# Reviewing an antibody Fv against a HicA family toxin

A lone histidine, the only aromatic residue in the site, sits among arginines and valines on the strands of this type II toxin-antitoxin HicA family toxin from Synergistota. An acidic loop and a helix complete the surface. All structures and binding outcomes here come from prediction rather than measurement.

Target: MSPTLPRLTGAEMIAFLKRCGFRRTRQRGSHVVMENDDGRVTVVPLHEGKTLGTGILKTILKSAGIAEDELRR

Starting Fv: VH: EVQLQQSGAELVRPGALVKLSCKASGFTFTKNTMHWVKQRPEQGLEWIGRIFVRIGQPIYDPKFQGKASITADTSSNTAYLQLSSLTSEDTAVYYCARAKGKRSGLATDYWGQGTSVTVSS VL: DIQMTQSPASLSVSVGETVTITCRASENILFFLAWYQQKQGKSPQLLVYAADKLFDGVPSRFSGSGSGTQYSLKINSLQSEDFGNYYCQHAYPAFPITFGGGTKLEIK

Predicted starting complex, target first:
Amino acid sequence: MSPTLPRLTGAEMIAFLKRCGFRRTRQRGSHVVMENDDGRVTVVPLHEGKTLGTGILKTILKSAGIAEDELRR
Amino acid sequence: EVQLQQSGAELVRPGALVKLSCKASGFTFTKNTMHWVKQRPEQGLEWIGRIFVRIGQPIYDPKFQGKASITADTSSNTAYLQLSSLTSEDTAVYYCARAKGKRSGLATDYWGQGTSVTVSS
Amino acid sequence: DIQMTQSPASLSVSVGETVTITCRASENILFFLAWYQQKQGKSPQLLVYAADKLFDGVPSRFSGSGSGTQYSLKINSLQSEDFGNYYCQHAYPAFPITFGGGTKLEIK
Repeated sequence: MSPTLPRLTGAEMIAFLKRCGFRRTRQRGSHVVMENDDGRVTVVPLHEGKTLGTGILKTILKSAGIAEDELRR
Repeated sequence: EVQLQQSGAELVRPGALVKLSCKASGFTFTKNTMHWVKQRPEQGLEWIGRIFVRIGQPIYDPKFQGKASITADTSSNTAYLQLSSLTSEDTAVYYCARAKGKRSGLATDYWGQGTSVTVSS
Repeated sequence: DIQMTQSPASLSVSVGETVTITCRASENILFFLAWYQQKQGKSPQLLVYAADKLFDGVPSRFSGSGSGTQYSLKINSLQSEDFGNYYCQHAYPAFPITFGGGTKLEIK
């Protein structure tokens, strides 16, 4: 059994993605589009104070090409 | 000018393996995502997968897991699609396409000319 | 998976008419929607990305619209070179990506 993923809000996930070289490029309603310089794109739902569900968090990381272990650093 | 030059037509036997190439020029290969799309005769477009070129990480449609292998060679600016265990269902034209770098996400703005693969017994 | 339902499957129209093709996504795709034109024997060509942004060099008679799960491609004043197949595609970063089933546009 893998260790559980950290509980992050959308804002905390956006901050993490910025440290990974992603930048916010647009927002559509409550969804923030994050892109990096090598063509990777992911979308973060931003709901004030609400933590991301595990499925959504995994999808964000997979779309960004980021291993889940990077969240534990 | 952006160009995606695909390898030539393939005629192969069932059970064989084929490796298709897509050579990129006119843009920074490592700042892009390369996609592969299948089109069977008289049918629509079917996404196979993509590769994040800089990190060499492919993502596949589950229907192509185990069938397709996508790689990229940054020294030659070439993406590859390998198809294994070929059957008549694999007879199709295969396209490579570039997703526009920092914008639009996964929309594919330039497509190669396509490679015809025919699987015949 | 996000399924794309495209309609109509085929359409027979005259030059000069206005055409609308629709695409419905099974889930909200947040404007990550692209339209492609494919002429017989050719590779697909991008027309519209991000639901409503016209790709460079595409004639202004083409336009995209929509949001959420419902999107459309409109061709005003159809020209003879507009025949062919049209496909929508969700471009949402979620995996996997899917295309609509296509619309064959024929001259009447």

Binder residues carry HC (heavy chain) or LC (light chain), and unprefixed residues belong to the target. Numbering is sequential along each chain. Every round edits the incumbent, the best design so far.

## Round 1: LC F31E

LC F31, in CDR-L1, rests against target R28. LC F31E makes for a better predicted binder and becomes the incumbent. The glutamate forms salt bridges with R26 and R28, so charge pairing is the likely gain. Backbone hydrogen bonds also appear from LC L30 to R26 and from LC A94 to S63.

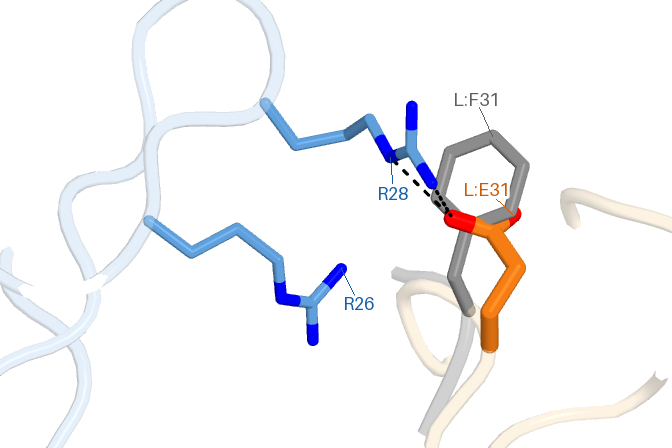
LC F31E, with the old side chain gray, the new one orange, and target R26 and R28 blue. Only one of the repeated predictions is pictured each time, with dashes for its possible hydrogen bonds; some don't hold up in repeat predictions, and the text doesn't count them.

## Round 2: HC F52Q

HC F52, in CDR-H2, lies against R40, S63 and G65. Following HC F52Q, modelled binding is severely impaired, and the incumbent stays. No reliable pose emerges, but glutamine probably cannot replace the ring's broad packing surface.

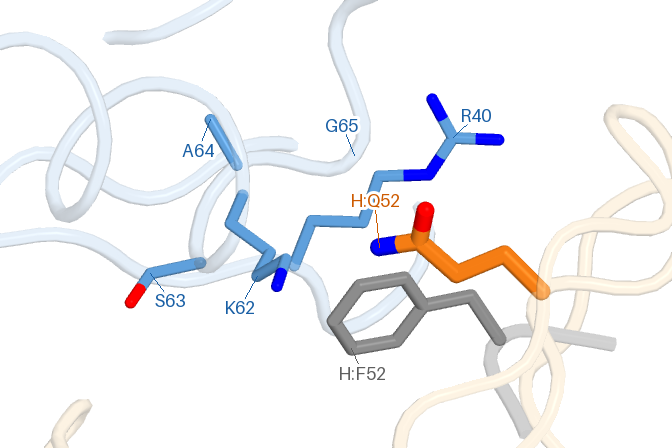
HC F52Q near target R40, S63 and G65.

## Round 3: LC E31K

LC E31K reverses the charge paired with R26 and R28. It is predicted to weaken binding greatly and is dropped. The variant cannot be placed with confidence, though repulsion from both arginines is a plausible cause.

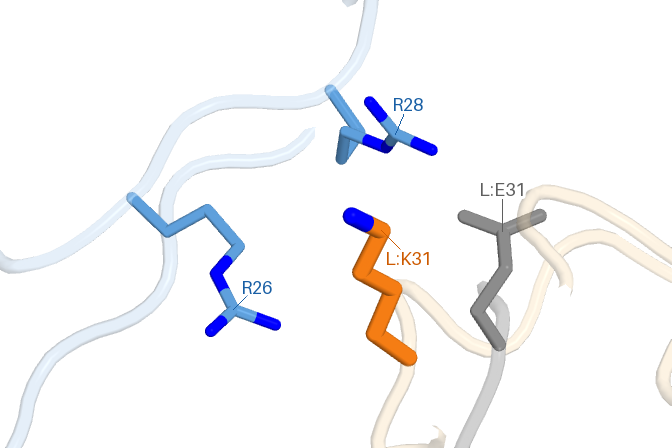
LC E31K beside target R26 and R28.

## Round 4: LC A94F

LC A94, in CDR-L3, touches T59 and makes a backbone hydrogen bond to S63. LC A94F is predicted to come out ahead of the incumbent and is kept. The ring spans V43 on the strand and T59, I60 and S63 on the helix, probably burying surface that alanine cannot reach. HC R103 also gains a backbone hydrogen bond to E35.

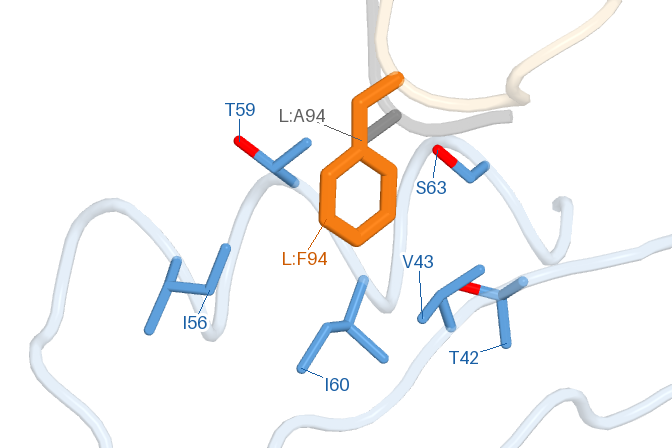
LC A94F among target V43, T59, I60 and S63.

## Round 5: LC F32Q and LC F94L

LC F32 covers R26, V33, V41 and V43, while LC F94 spans strand and helix. The two edits are expected to weaken binding sharply, and neither is kept. The pose is uncertain. Lost aromatic packing may be responsible, but the edits' effects cannot be separated.

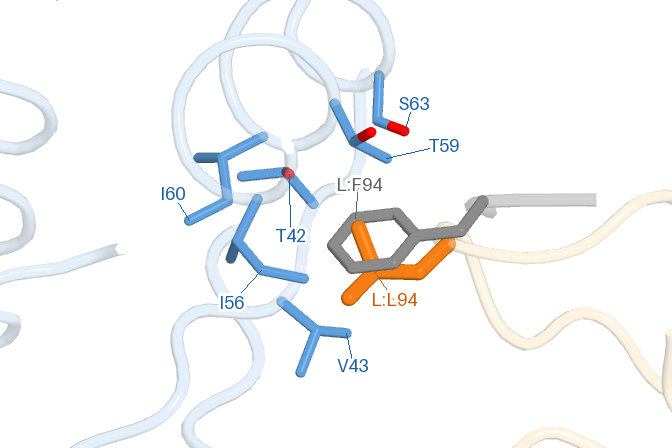
LC F94L with target V43, T59, I60 and S63.

## Round 6: HC A99T and HC R103G

In CDR-H3, HC A99 makes no lasting contact, while HC R103 bonds to E35 through its backbone and sits near R23. The double variant gains predicted affinity and takes over. HC G103 retains the backbone bond, and HC T99 grazes G39. Relief of repulsion from R23 is plausible, although neither edit is tried alone.

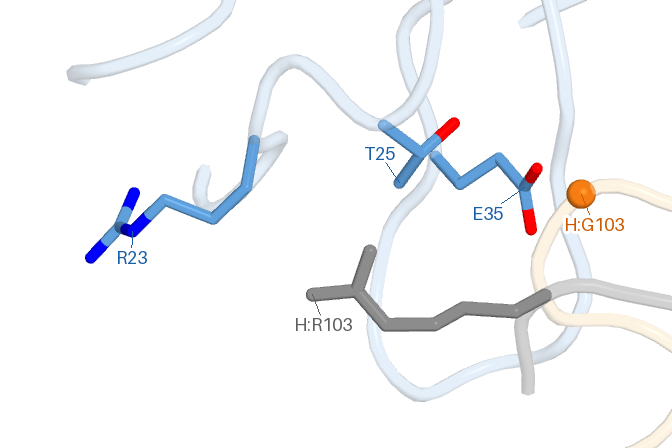
HC R103G near target R23, T25 and E35.

## Round 7: HC N32D and HC G101D

HC N32, in CDR-H1, brushes D38, and HC G101, in CDR-H3, brushes E35. These edits make for a far worse predicted binder and are discarded. There is no dependable pose, but both add negative charge beside target acids, which suggests repulsion.

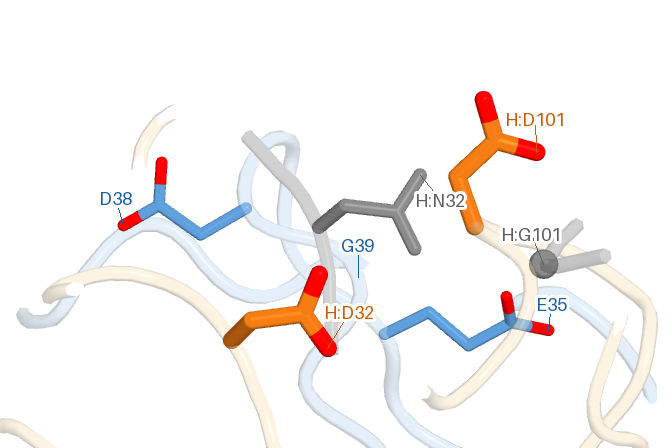
HC N32D and HC G101D with target E35, D38 and G39.

## Round 8: HC F52Y

HC F52 now contacts R40 and G65. Following HC F52Y, computed binding is essentially unchanged, so the incumbent stands. Tyrosine keeps that packing, touches S63 and hydrogen bonds to its backbone. Elsewhere LC E31 loses its salt bridge to R26, possibly offsetting any gain.

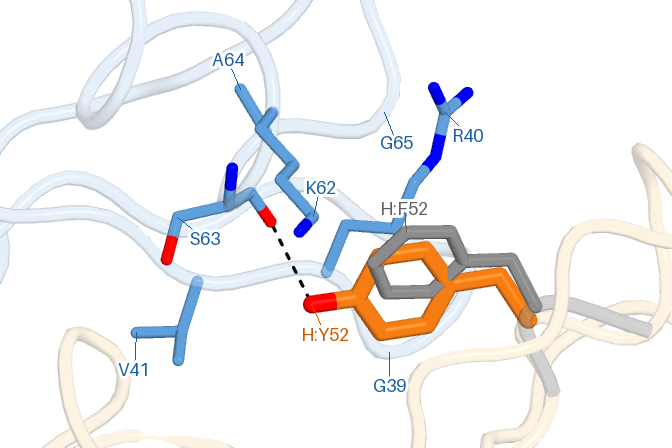
HC F52Y beside target R40, S63 and G65.

## Round 9: HC G101A and LC F94N

HC G101 skims E35, and LC F94 packs against V43, T59, I60 and S63. The pair is predicted to leave binding about the same and is not adopted. LC N94 still touches V43 and hydrogen bonds to its backbone and to S63, while HC A101 meets D38. Three hydrogen bonds disappear elsewhere. Polar contacts may substitute for the ring, or the alanine may mask a loss.

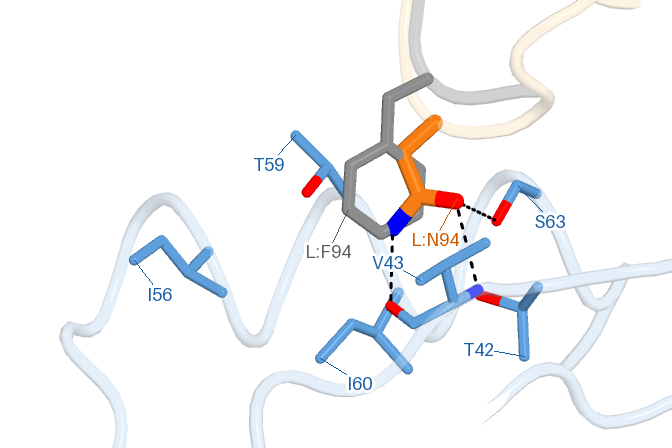
LC F94N among target V43, T59, I60 and S63.

## Round 10: HC K31L and LC F32R

HC K31 lightly touches D37, D38 and G39, and LC F32 leans on R26 and V33. This variant is predicted to fall far behind the incumbent, which stays. No pose is trustworthy. Arginine likely suits neither R26 nor the valines, and removing lysine near the acidic loop may also cost.

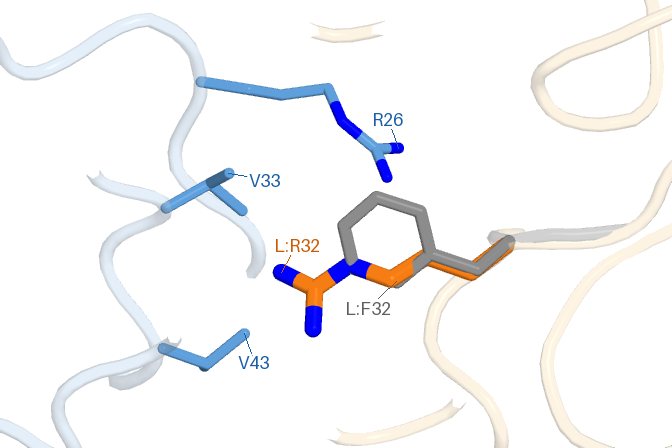
LC F32R, laid onto the earlier design's pose, with target R26, V33 and V43.

## Round 11: LC L30F and LC Y92D

LC L30 contacts the target's histidine, H31, and bonds to R26 through its backbone. LC Y92 rests on V43. The edits are expected to weaken binding heavily and are set aside. With the pose unresolved, crowding at H31 and a charge against nonpolar V43 remain only possibilities.

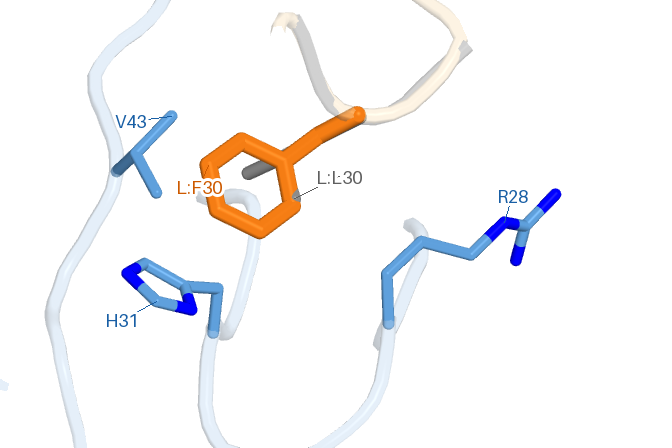
LC L30F, laid onto the earlier design's pose, with target R28, H31 and V43.

## Round 12: LC P93Y

LC P93 sits on V41 and V43, with a backbone hydrogen bond to S63. The LC P93Y variant loses much predicted affinity and is rejected. Tyrosine retains V43 and the bond but loses V41. That modest change hardly explains the drop, so proline may also help shape CDR-L3.

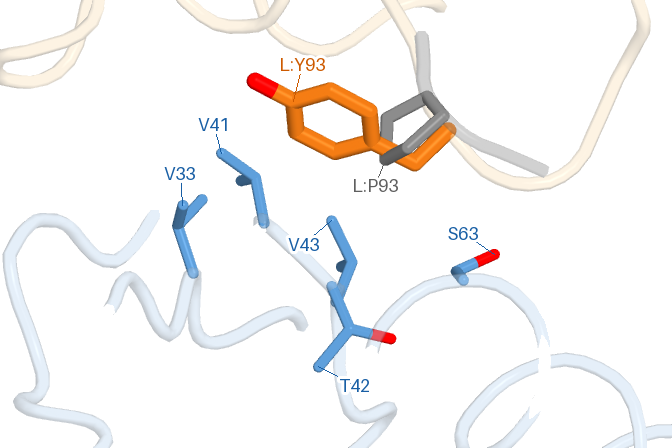
LC P93Y against target V41, V43 and S63.

## Round 13: HC N32S and HC I55V

HC N32 grazes D38, and HC I55, in CDR-H2, packs against R40 and G65. Together the edits make for a better predicted binder, the new incumbent. HC S32 has no stable contact, and HC V55 only skims R40 and G65. HC F52 regains S63, while HC T33 loses a hydrogen bond to G39. These contacts do not explain the gain.

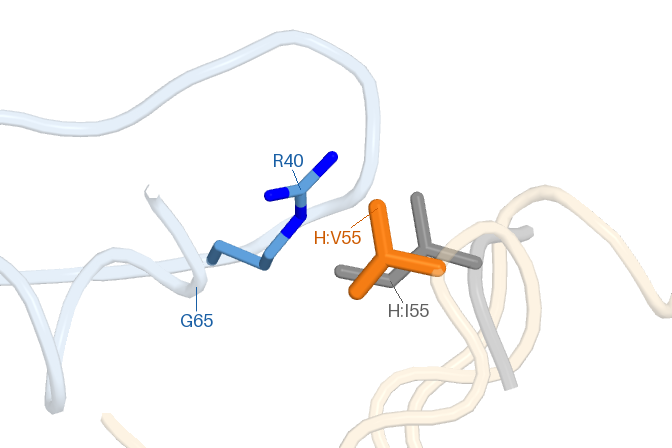
HC I55V beside target R40 and G65.

## Round 14: LC L30P and LC Y92L

LC L30 touches R28 and H31 and bonds to R26, while LC Y92 covers V43. Following these edits, modelled binding is badly impaired, and the incumbent holds. LC P30 keeps only H31, LC L92 loses steady contact, and CDR-H3 gives up contacts with E35, D37 and V41. The missing backbone bond and reduced packing could each contribute.

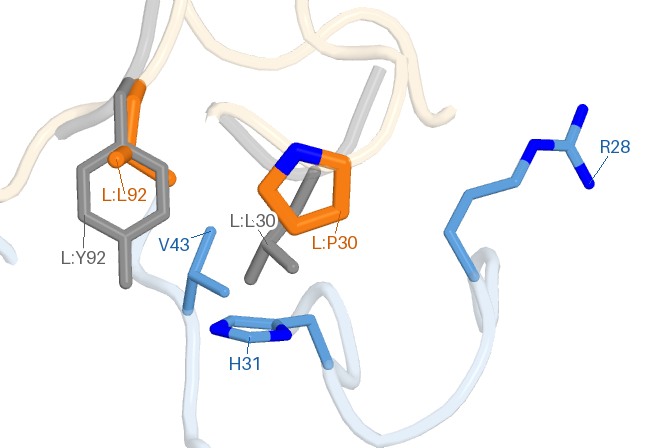
LC L30P and LC Y92L near target R28, H31 and V43, with the old binder laid onto the new pose.

## Round 15: HC F52Y

In this incumbent, HC F52 meets R40, S63 and G65. HC F52Y is predicted to leave binding roughly unchanged, so phenylalanine stays. Tyrosine again bonds to the S63 backbone, and HC Q57 bonds to the K62 backbone. The ring seems to matter more than the hydroxyl.

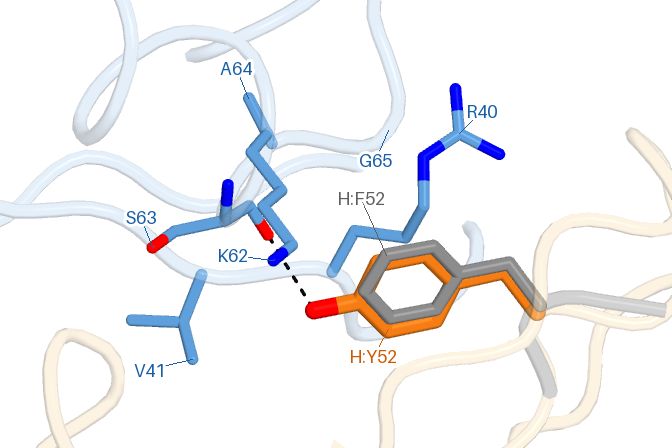
HC F52Y with target R40, K62, S63 and G65.

## Round 16: LC E31K and LC F94A

LC E31 pairs with R26 and R28, and LC F94 covers V43, T59, I60 and S63. The variant is expected to trail the incumbent by a wide margin and is dropped. LC K31 merely grazes R28, and LC A94 scarcely reaches T59 and S63. Given rounds 3 and 4, both edits probably hurt.

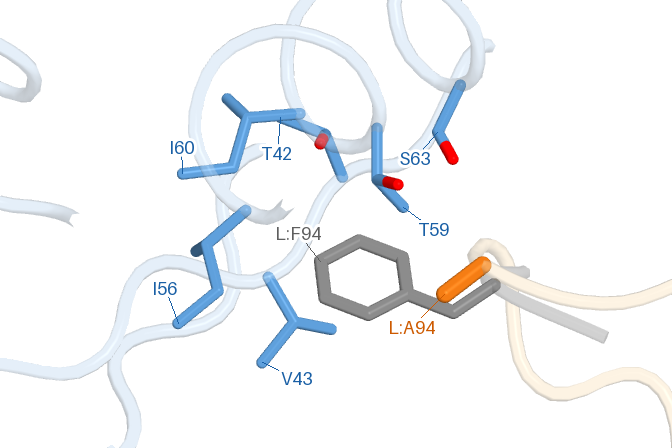
LC F94A among target V43, T59, I60 and S63.

## The final design

The best design comes from round 13. It carries LC F31E, LC A94F, HC A99T, HC R103G, HC N32S and HC I55V. Its predicted binding is far better than at the start, and its interface is modelled with confidence.

Final Fv: VH: EVQLQQSGAELVRPGALVKLSCKASGFTFTKSTMHWVKQRPEQGLEWIGRIFVRVGQPIYDPKFQGKASITADTSSNTAYLQLSSLTSEDTAVYYCARTKGKGSGLATDYWGQGTSVTVSS VL: DIQMTQSPASLSVSVGETVTITCRASENILEFLAWYQQKQGKSPQLLVYAADKLFDGVPSRFSGSGSGTQYSLKINSLQSEDFGNYYCQHAYPFFPITFGGGTKLEIK

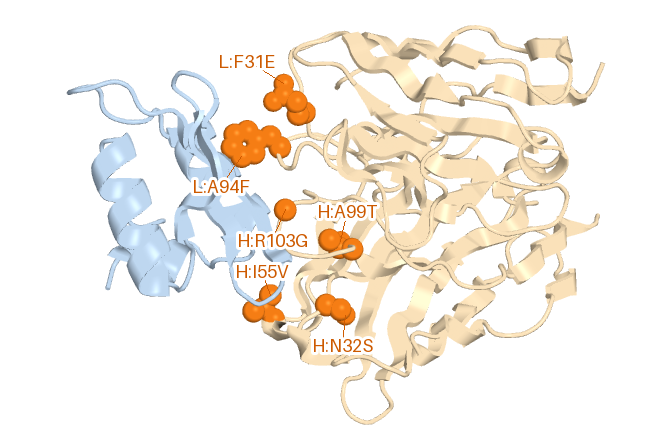
The final complex, with the target pale blue, the binder pale orange and side chains that differ from the start as orange spheres.

## What this target wants

The predictions favor an acid at LC position 31, facing R26 and R28, and an aromatic ring at HC position 52, against R40, S63 and G65. At LC position 94, phenylalanine spans strand and helix and beats alanine, although asparagine holds level alongside HC G101A.

They also favor keeping LC P93 on the valine-rich strands. Its neighbors LC L30, LC F32 and LC Y92 appear worth preserving for their nonpolar packing, though that evidence comes only from paired edits. At the acidic loop, HC R54 and HC K102 form salt bridges with D38 and D37 respectively, but neither is tested by an edit.

The predictions argue against positive charge near the target's strand arginines, added acids beside E35 and D38, and polar replacements for the rings at LC positions 32 and 92. An extra hydrogen bond alone does not assure better predicted binding.